Client: My target is a PCI domain-containing protein from Mesangiospermae: MDPQLVELTQLFERFKAACVRNDFSTCANLLSQLKVRLTAFPSLPPSFQETQNAIQELTIARDIFEHAVVLSVKTEDQDAFERDFFQLKPYYTDTSGIIPPSPKEYQILGLNLLRLLVQNRIAEFHTELELLPQSALENPCIKHAVELEQSFMEGAYNRVLSARQTVPHDTYVYFMDLLAKTVR

The starting design is a 93-residue minibinder: SREQIREIEETLQRIGNFINWIGTLFQPIPDLIAEFIRLMRENAGTGDLEEAGRILNKFKKDVNDTIPQIKANFDLLDLVISVLEEQIREFLS

How does it sit?

Consultant: Structures and binding changes alike are computed here, not measured. On binder helix 1, Phe18 and Trp21 touch target Thr39 and Pro46. Helix 2 lies across target Phe86, while its Lys61, Asp65 and Asp75 form salt bridges with target Glu128, Lys89 and Arg83. Each variant builds on, and is compared with, the best design so far, the incumbent.

Client: Before I order Pro68→Arg, does it hurt binding?

Consultant: No, predicted binding improves greatly, making this the incumbent. Arginine keeps proline's contacts with target Glu82 and Phe86 and adds a salt bridge to Glu124, despite the target's nearby Arg121. Removing proline probably also relieves strain in helix 2.

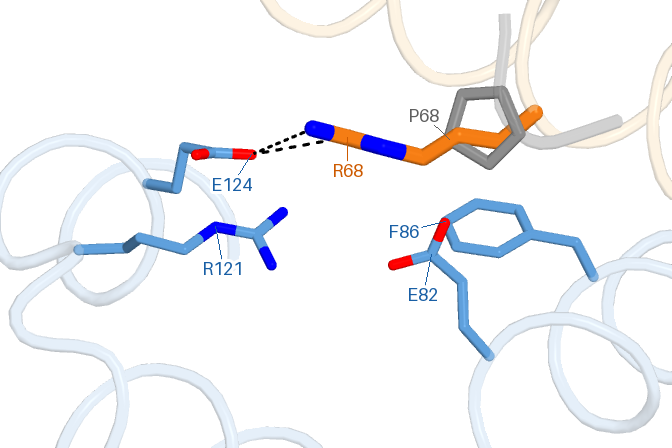
Pro68→Arg, with the old side chain gray, the new one orange, and target Glu82, Phe86, Arg121 and Glu124 blue. In every panel, a dashed line is a polar contact in that particular model; the discussion ignores those that don't recur across predictions.

Client: Characterise the outcome of Ala72→Asp with Asn73→Thr.

Consultant: Severely impaired binding is predicted. Ala72 sits against target Arg83 and Gln87, and Asn73 hydrogen-bonds to that glutamine. The variant cannot be placed reliably, so its contacts offer no explanation.

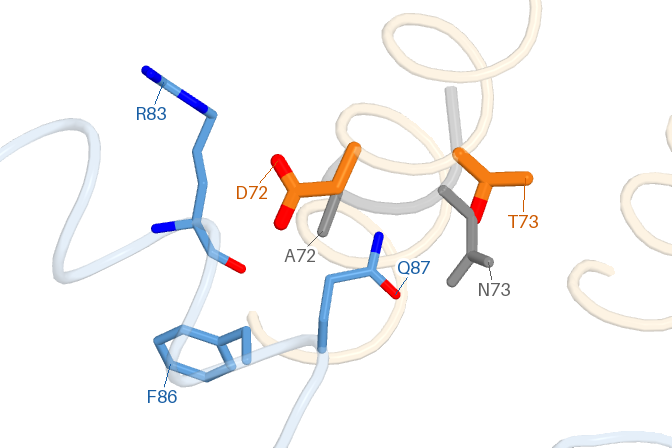
Ala72→Asp and Asn73→Thr beside target Arg83, Phe86 and Gln87.

Client: Consider Arg68→Tyr with Ala72→His. Do they raise, lower or preserve binding?

Consultant: They lower it, in the model. Tyrosine keeps target Phe86 but loses Glu82 and Glu124. Histidine adds contact with Phe86, while binder Asp75 loses its salt bridge. Crowding or lost charge pairing could be responsible.

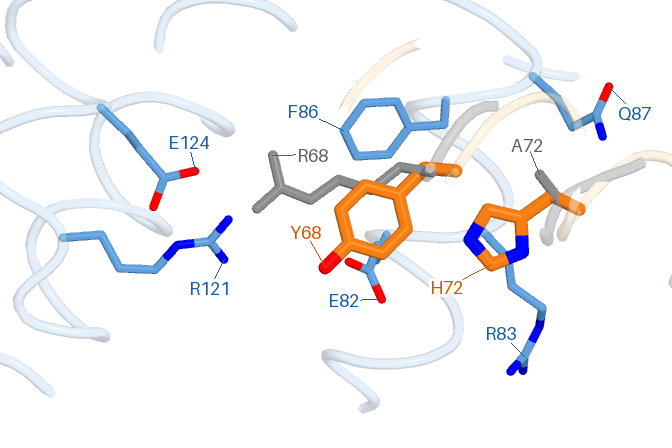
Arg68→Tyr and Ala72→His with target Glu82, Arg83, Phe86 and Glu124.

Client: Does Asp65→Phe improve binding?

Consultant: No, predicted binding is far worse. The ring touches target Phe86 and Lys89 but cannot replace aspartate's salt bridge to that lysine, which suggests the charge matters.

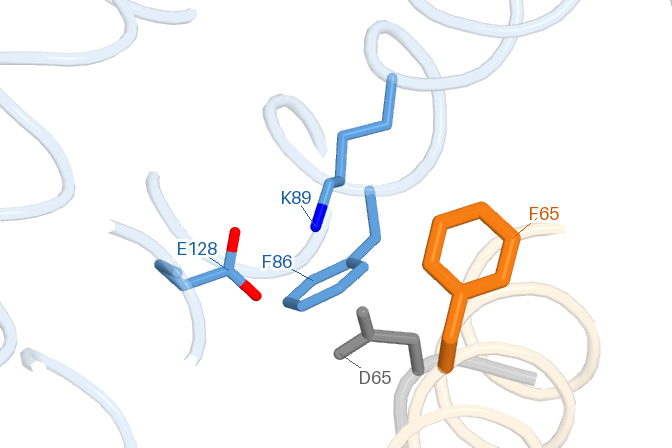
Asp65→Phe near target Phe86, Lys89 and Glu128.

Client: Does Thr24→Leu confer improved recognition?

Consultant: Yes, modelled recognition improves, and this becomes the incumbent. Threonine, on helix 1, only grazes target Pro46. Leucine rests against it, plausibly giving that nonpolar loop residue a better partner.

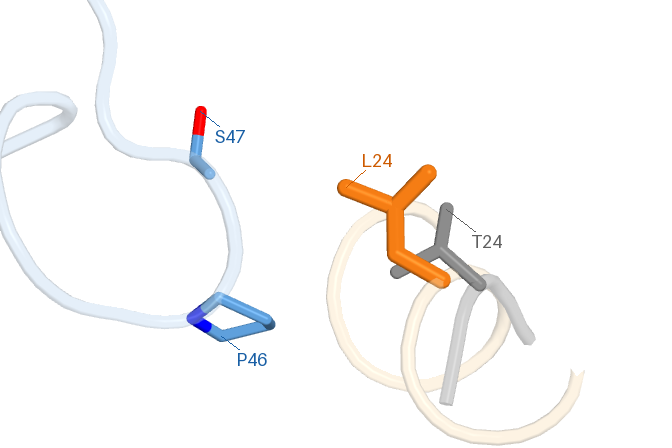
Thr24→Leu beside target Pro46 and Ser47.

Client: Before Arg68→Met goes on the order sheet, does binding suffer?

Consultant: No, the prediction is essentially neutral. Methionine still touches target Glu82 and Phe86 but gives up the salt bridges to Glu82 and Glu124. The earlier gain may therefore owe more to removing proline than to adding charge.

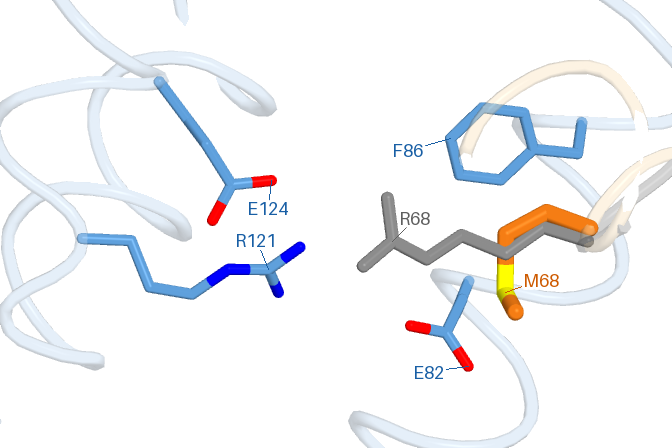
Arg68→Met with target Glu82, Phe86 and Glu124.

Client: How would you characterise Asn57→Arg?

Consultant: Expected binding is about unchanged. Asparagine, on helix 2, scarcely reaches target Ala123 and Thr127. Arginine forms a salt bridge with target Glu130, apparently too little on its own.

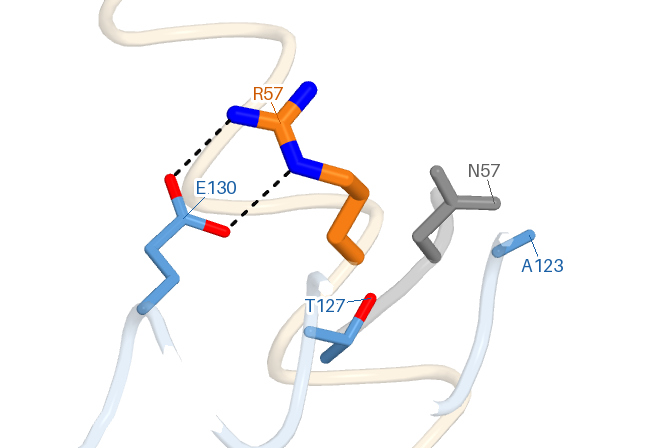
Asn57→Arg near target Ala123, Thr127 and Glu130.

Client: Take Trp21→Ser with Asp65→Trp. Does binding rise, fall or hold?

Consultant: It is predicted to fall sharply. Trp21 covers target Phe41, Pro42, Pro46 and Ser47, whereas serine offers only a hydrogen bond to Ser47. Trp65 also forfeits the salt bridge to target Lys89, so both mutations may contribute.

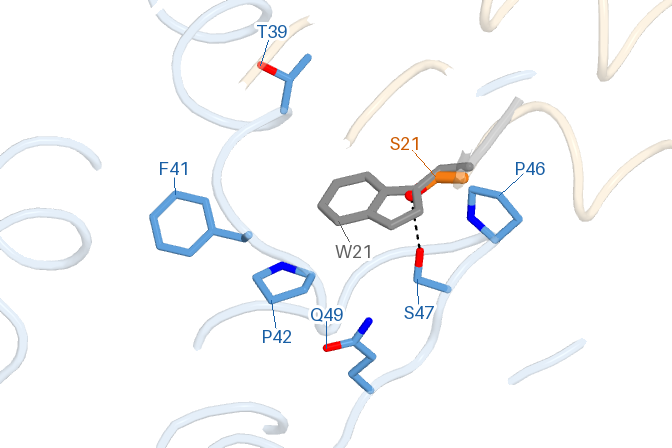
Trp21→Ser beside target Phe41, Pro42, Pro46 and Ser47.

Client: Does Leu76→Ser improve binding?

Consultant: No, it is computed to be roughly neutral. Leucine's packing against target Lys35 and Thr39 gives way to a hydrogen bond with Gln87, perhaps an even trade.

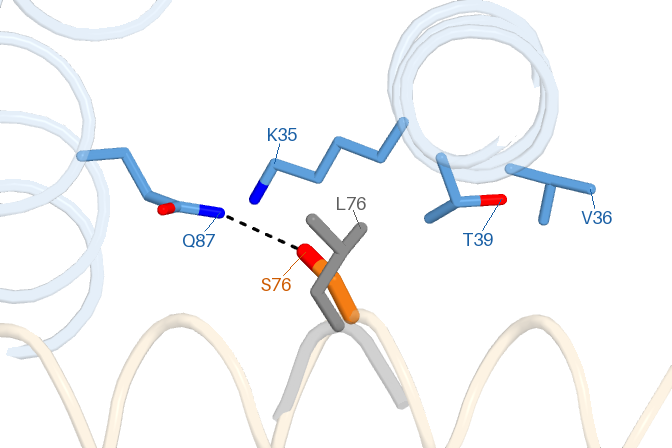
Leu76→Ser with target Lys35, Thr39 and Gln87.

Client: Is the target better recognised with Arg54→Met?

Consultant: No, predicted recognition is much the same. Arginine only brushes target Glu130 and methionine makes no lasting contact, so little seems at stake at this helix 2 position.

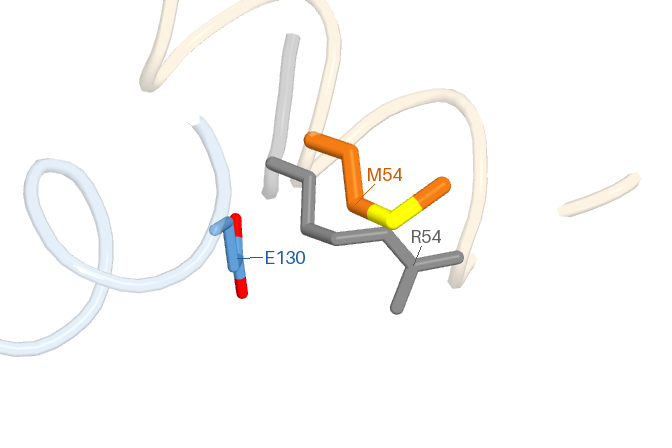
Arg54→Met near target Glu130.

Client: If I order Arg68→Gln, does it cost me binding?

Consultant: No, it is essentially neutral in the model. Glutamine retains only target Phe86, again suggesting that arginine's salt bridges are dispensable.

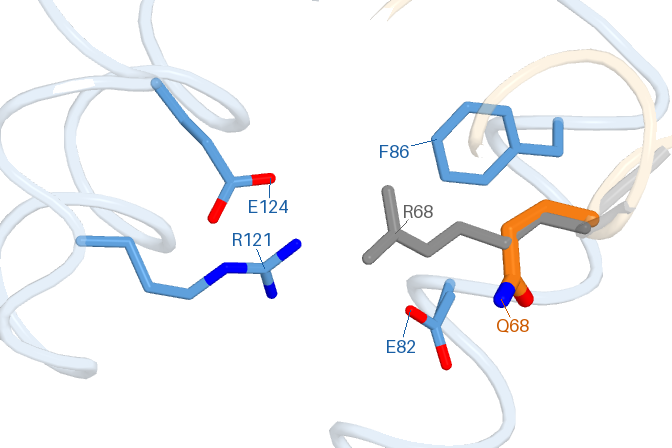
Arg68→Gln with target Glu82, Phe86 and Glu124.

Client: Characterise Trp21→Asn with Asn73→Gln.

Consultant: Predicted binding is impaired. Of tryptophan's loop contacts, asparagine keeps just target Pro46, while Gln73 preserves the hydrogen bond to target Gln87. Losing the large ring is the likelier cause, though neither mutation is isolated.

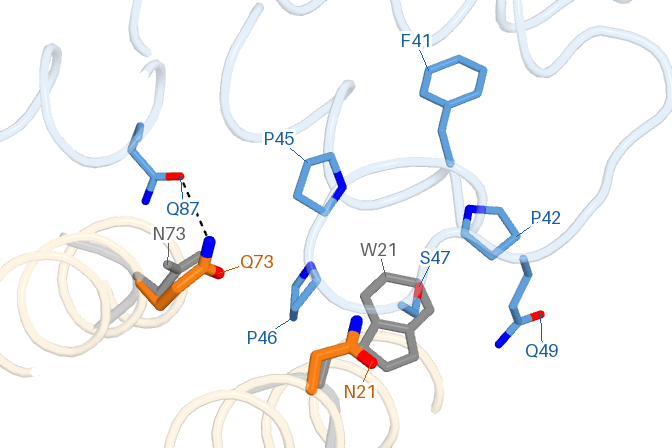
Trp21→Asn and Asn73→Gln with target Phe41, Pro46 and Gln87.

Client: Consider Phe18→Val with Asn57→Arg. Is binding raised, lowered or preserved?

Consultant: Raised, by prediction, and both mutations enter the incumbent. Valine keeps phenylalanine's contact with target Thr39, and Arg57 pairs with target Glu130. Binder Arg14 gains hydrogen bonds to target Thr39 and the backbone of Val36 and Arg37. Since Arg57 alone is neutral, valine seems to matter, alone or in combination, perhaps by making room for Arg14.

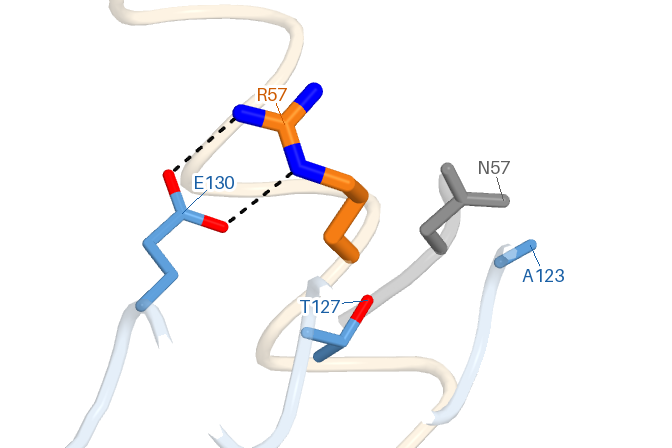
Asn57→Arg beside target Ala123, Thr127 and Glu130.

Client: Does Ala72→Leu improve binding?

Consultant: No, modelled binding worsens. Leucine keeps target Arg83 but exchanges Gln87 for Phe86, and binder Arg68 loses its bridge to target Glu124. The extra bulk may unsettle its neighbours.

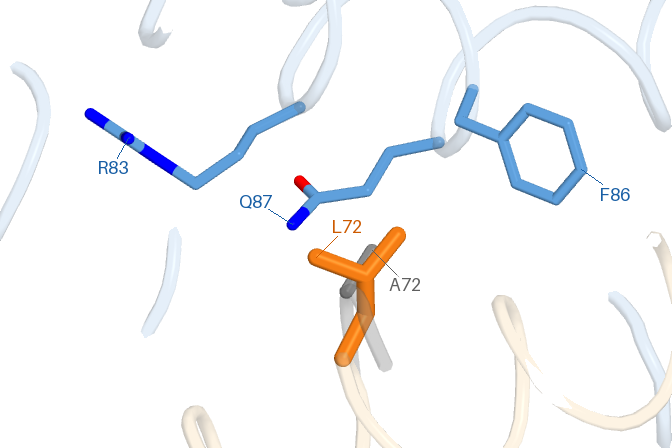
Ala72→Leu with target Arg83, Phe86 and Gln87.

Client: Does Arg14→Pro with Asp65→Glu confer better recognition?

Consultant: No, recognition is expected to worsen. Glutamate keeps aspartate's salt bridge to target Lys89, but proline loses arginine's hydrogen bonds to target Val36, Arg37 and Thr39 and may distort helix 1. That points to proline without clearing glutamate.

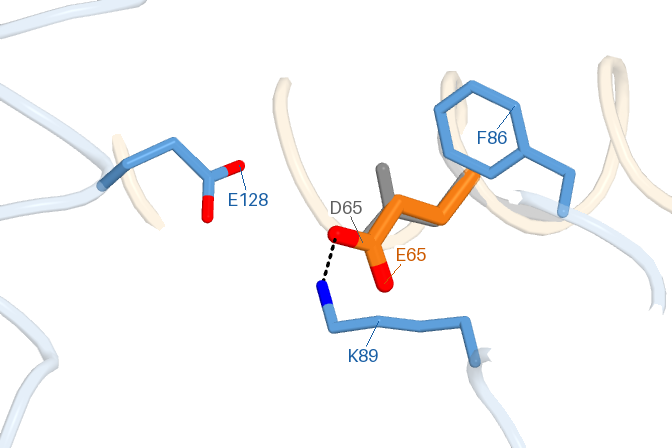
Asp65→Glu near target Phe86, Lys89 and Glu128.

Client: Before I add Lys58→Tyr to the order, does it hurt?

Consultant: No, predicted binding holds about level. Tyrosine keeps lysine's contact with target Leu131, adds Thr127 and hydrogen-bonds to Glu130. Binder Arg54 loses touch with that glutamate, possibly offsetting the additions.

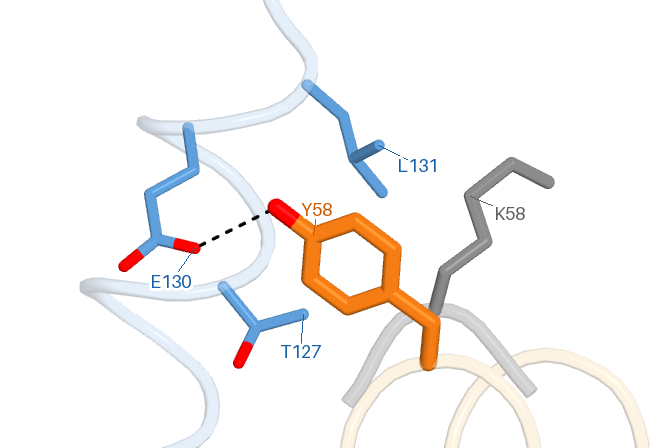
Lys58→Tyr with target Thr127, Glu130 and Leu131.

Client: What is the binding outcome of Leu79→Tyr with Val80→Tyr?

Consultant: A large computed loss. Leu79 lies against target Ser32, Lys35 and Val36, but Tyr79 keeps only Ser32. Tyr80 meets target Val36, which valine hardly reaches, and binder Arg14 loses its hydrogen bonds. Two rings may overcrowd this stretch of helix 2.

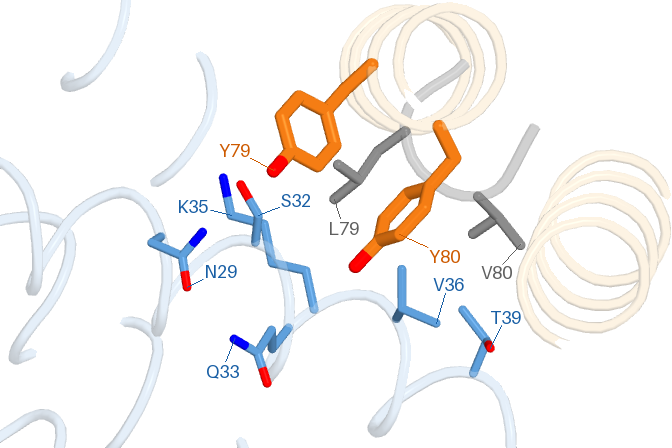
Leu79→Tyr and Val80→Tyr beside target Ser32, Lys35, Val36 and Thr39.

Client: Does Asn73→His raise, lower or preserve binding?

Consultant: It preserves predicted binding, so the incumbent stays. Histidine, like asparagine, hydrogen-bonds to target Gln87 and probably fills the same role.

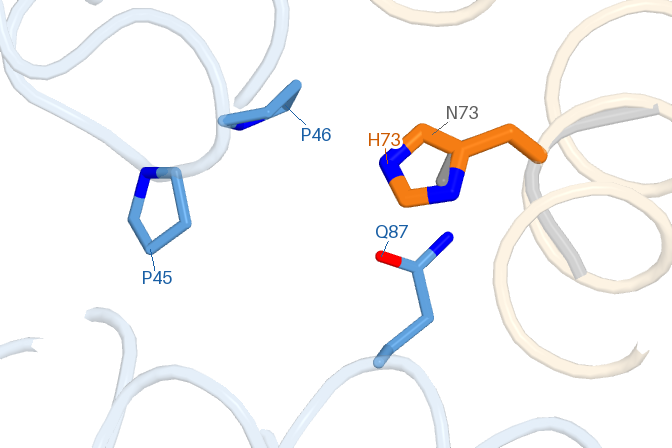
Asn73→His near target Pro45, Pro46 and Gln87.

Client: Which design ranks best overall?

Consultant: The one carrying Phe18→Val, Thr24→Leu, Asn57→Arg and Pro68→Arg. It has a confidently modelled interface and is predicted to bind far better than the start: SREQIREIEETLQRIGNVINWIGLLFQPIPDLIAEFIRLMRENAGTGDLEEAGRILRKFKKDVNDTIRQIKANFDLLDLVISVLEEQIREFLS

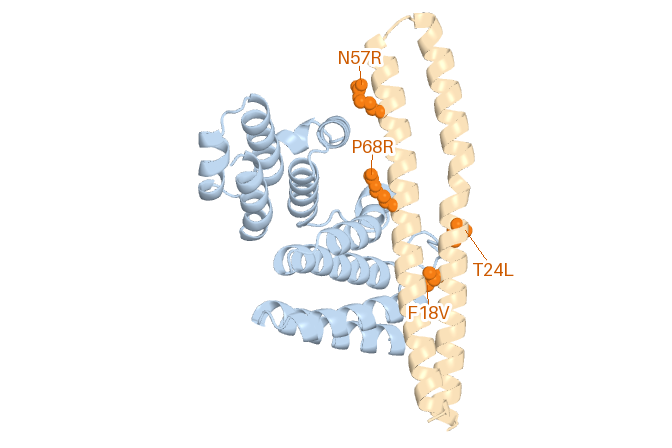
The final complex, target pale blue and binder pale orange, with side chains that differ from the start as orange spheres.

Client: So what does this target want from a binder?

Consultant: On helix 1, the predictions favour large nonpolar side chains, Trp21 and Leu24, against the target's Pro46 loop. They also favour Arg14 hydrogen-bonding around target Thr39, with compact Val18 nearby, a benefit seen alongside Arg57.

On helix 2, they favour an acidic residue at 65 facing target Lys89, small alanine at 72, and arginine, methionine or glutamine at 68 against target Phe86. Binder positions 54, 57, 58, 73 and 76 tolerate the single mutations tried, so an extra contact does not guarantee a gain.

They argue against proline at 68, an aromatic ring at 65 and bulk at 72. Less certainly, because the mutations come in pairs, they also disfavour proline at 14, a small polar residue at 21, and tyrosines at both 79 and 80.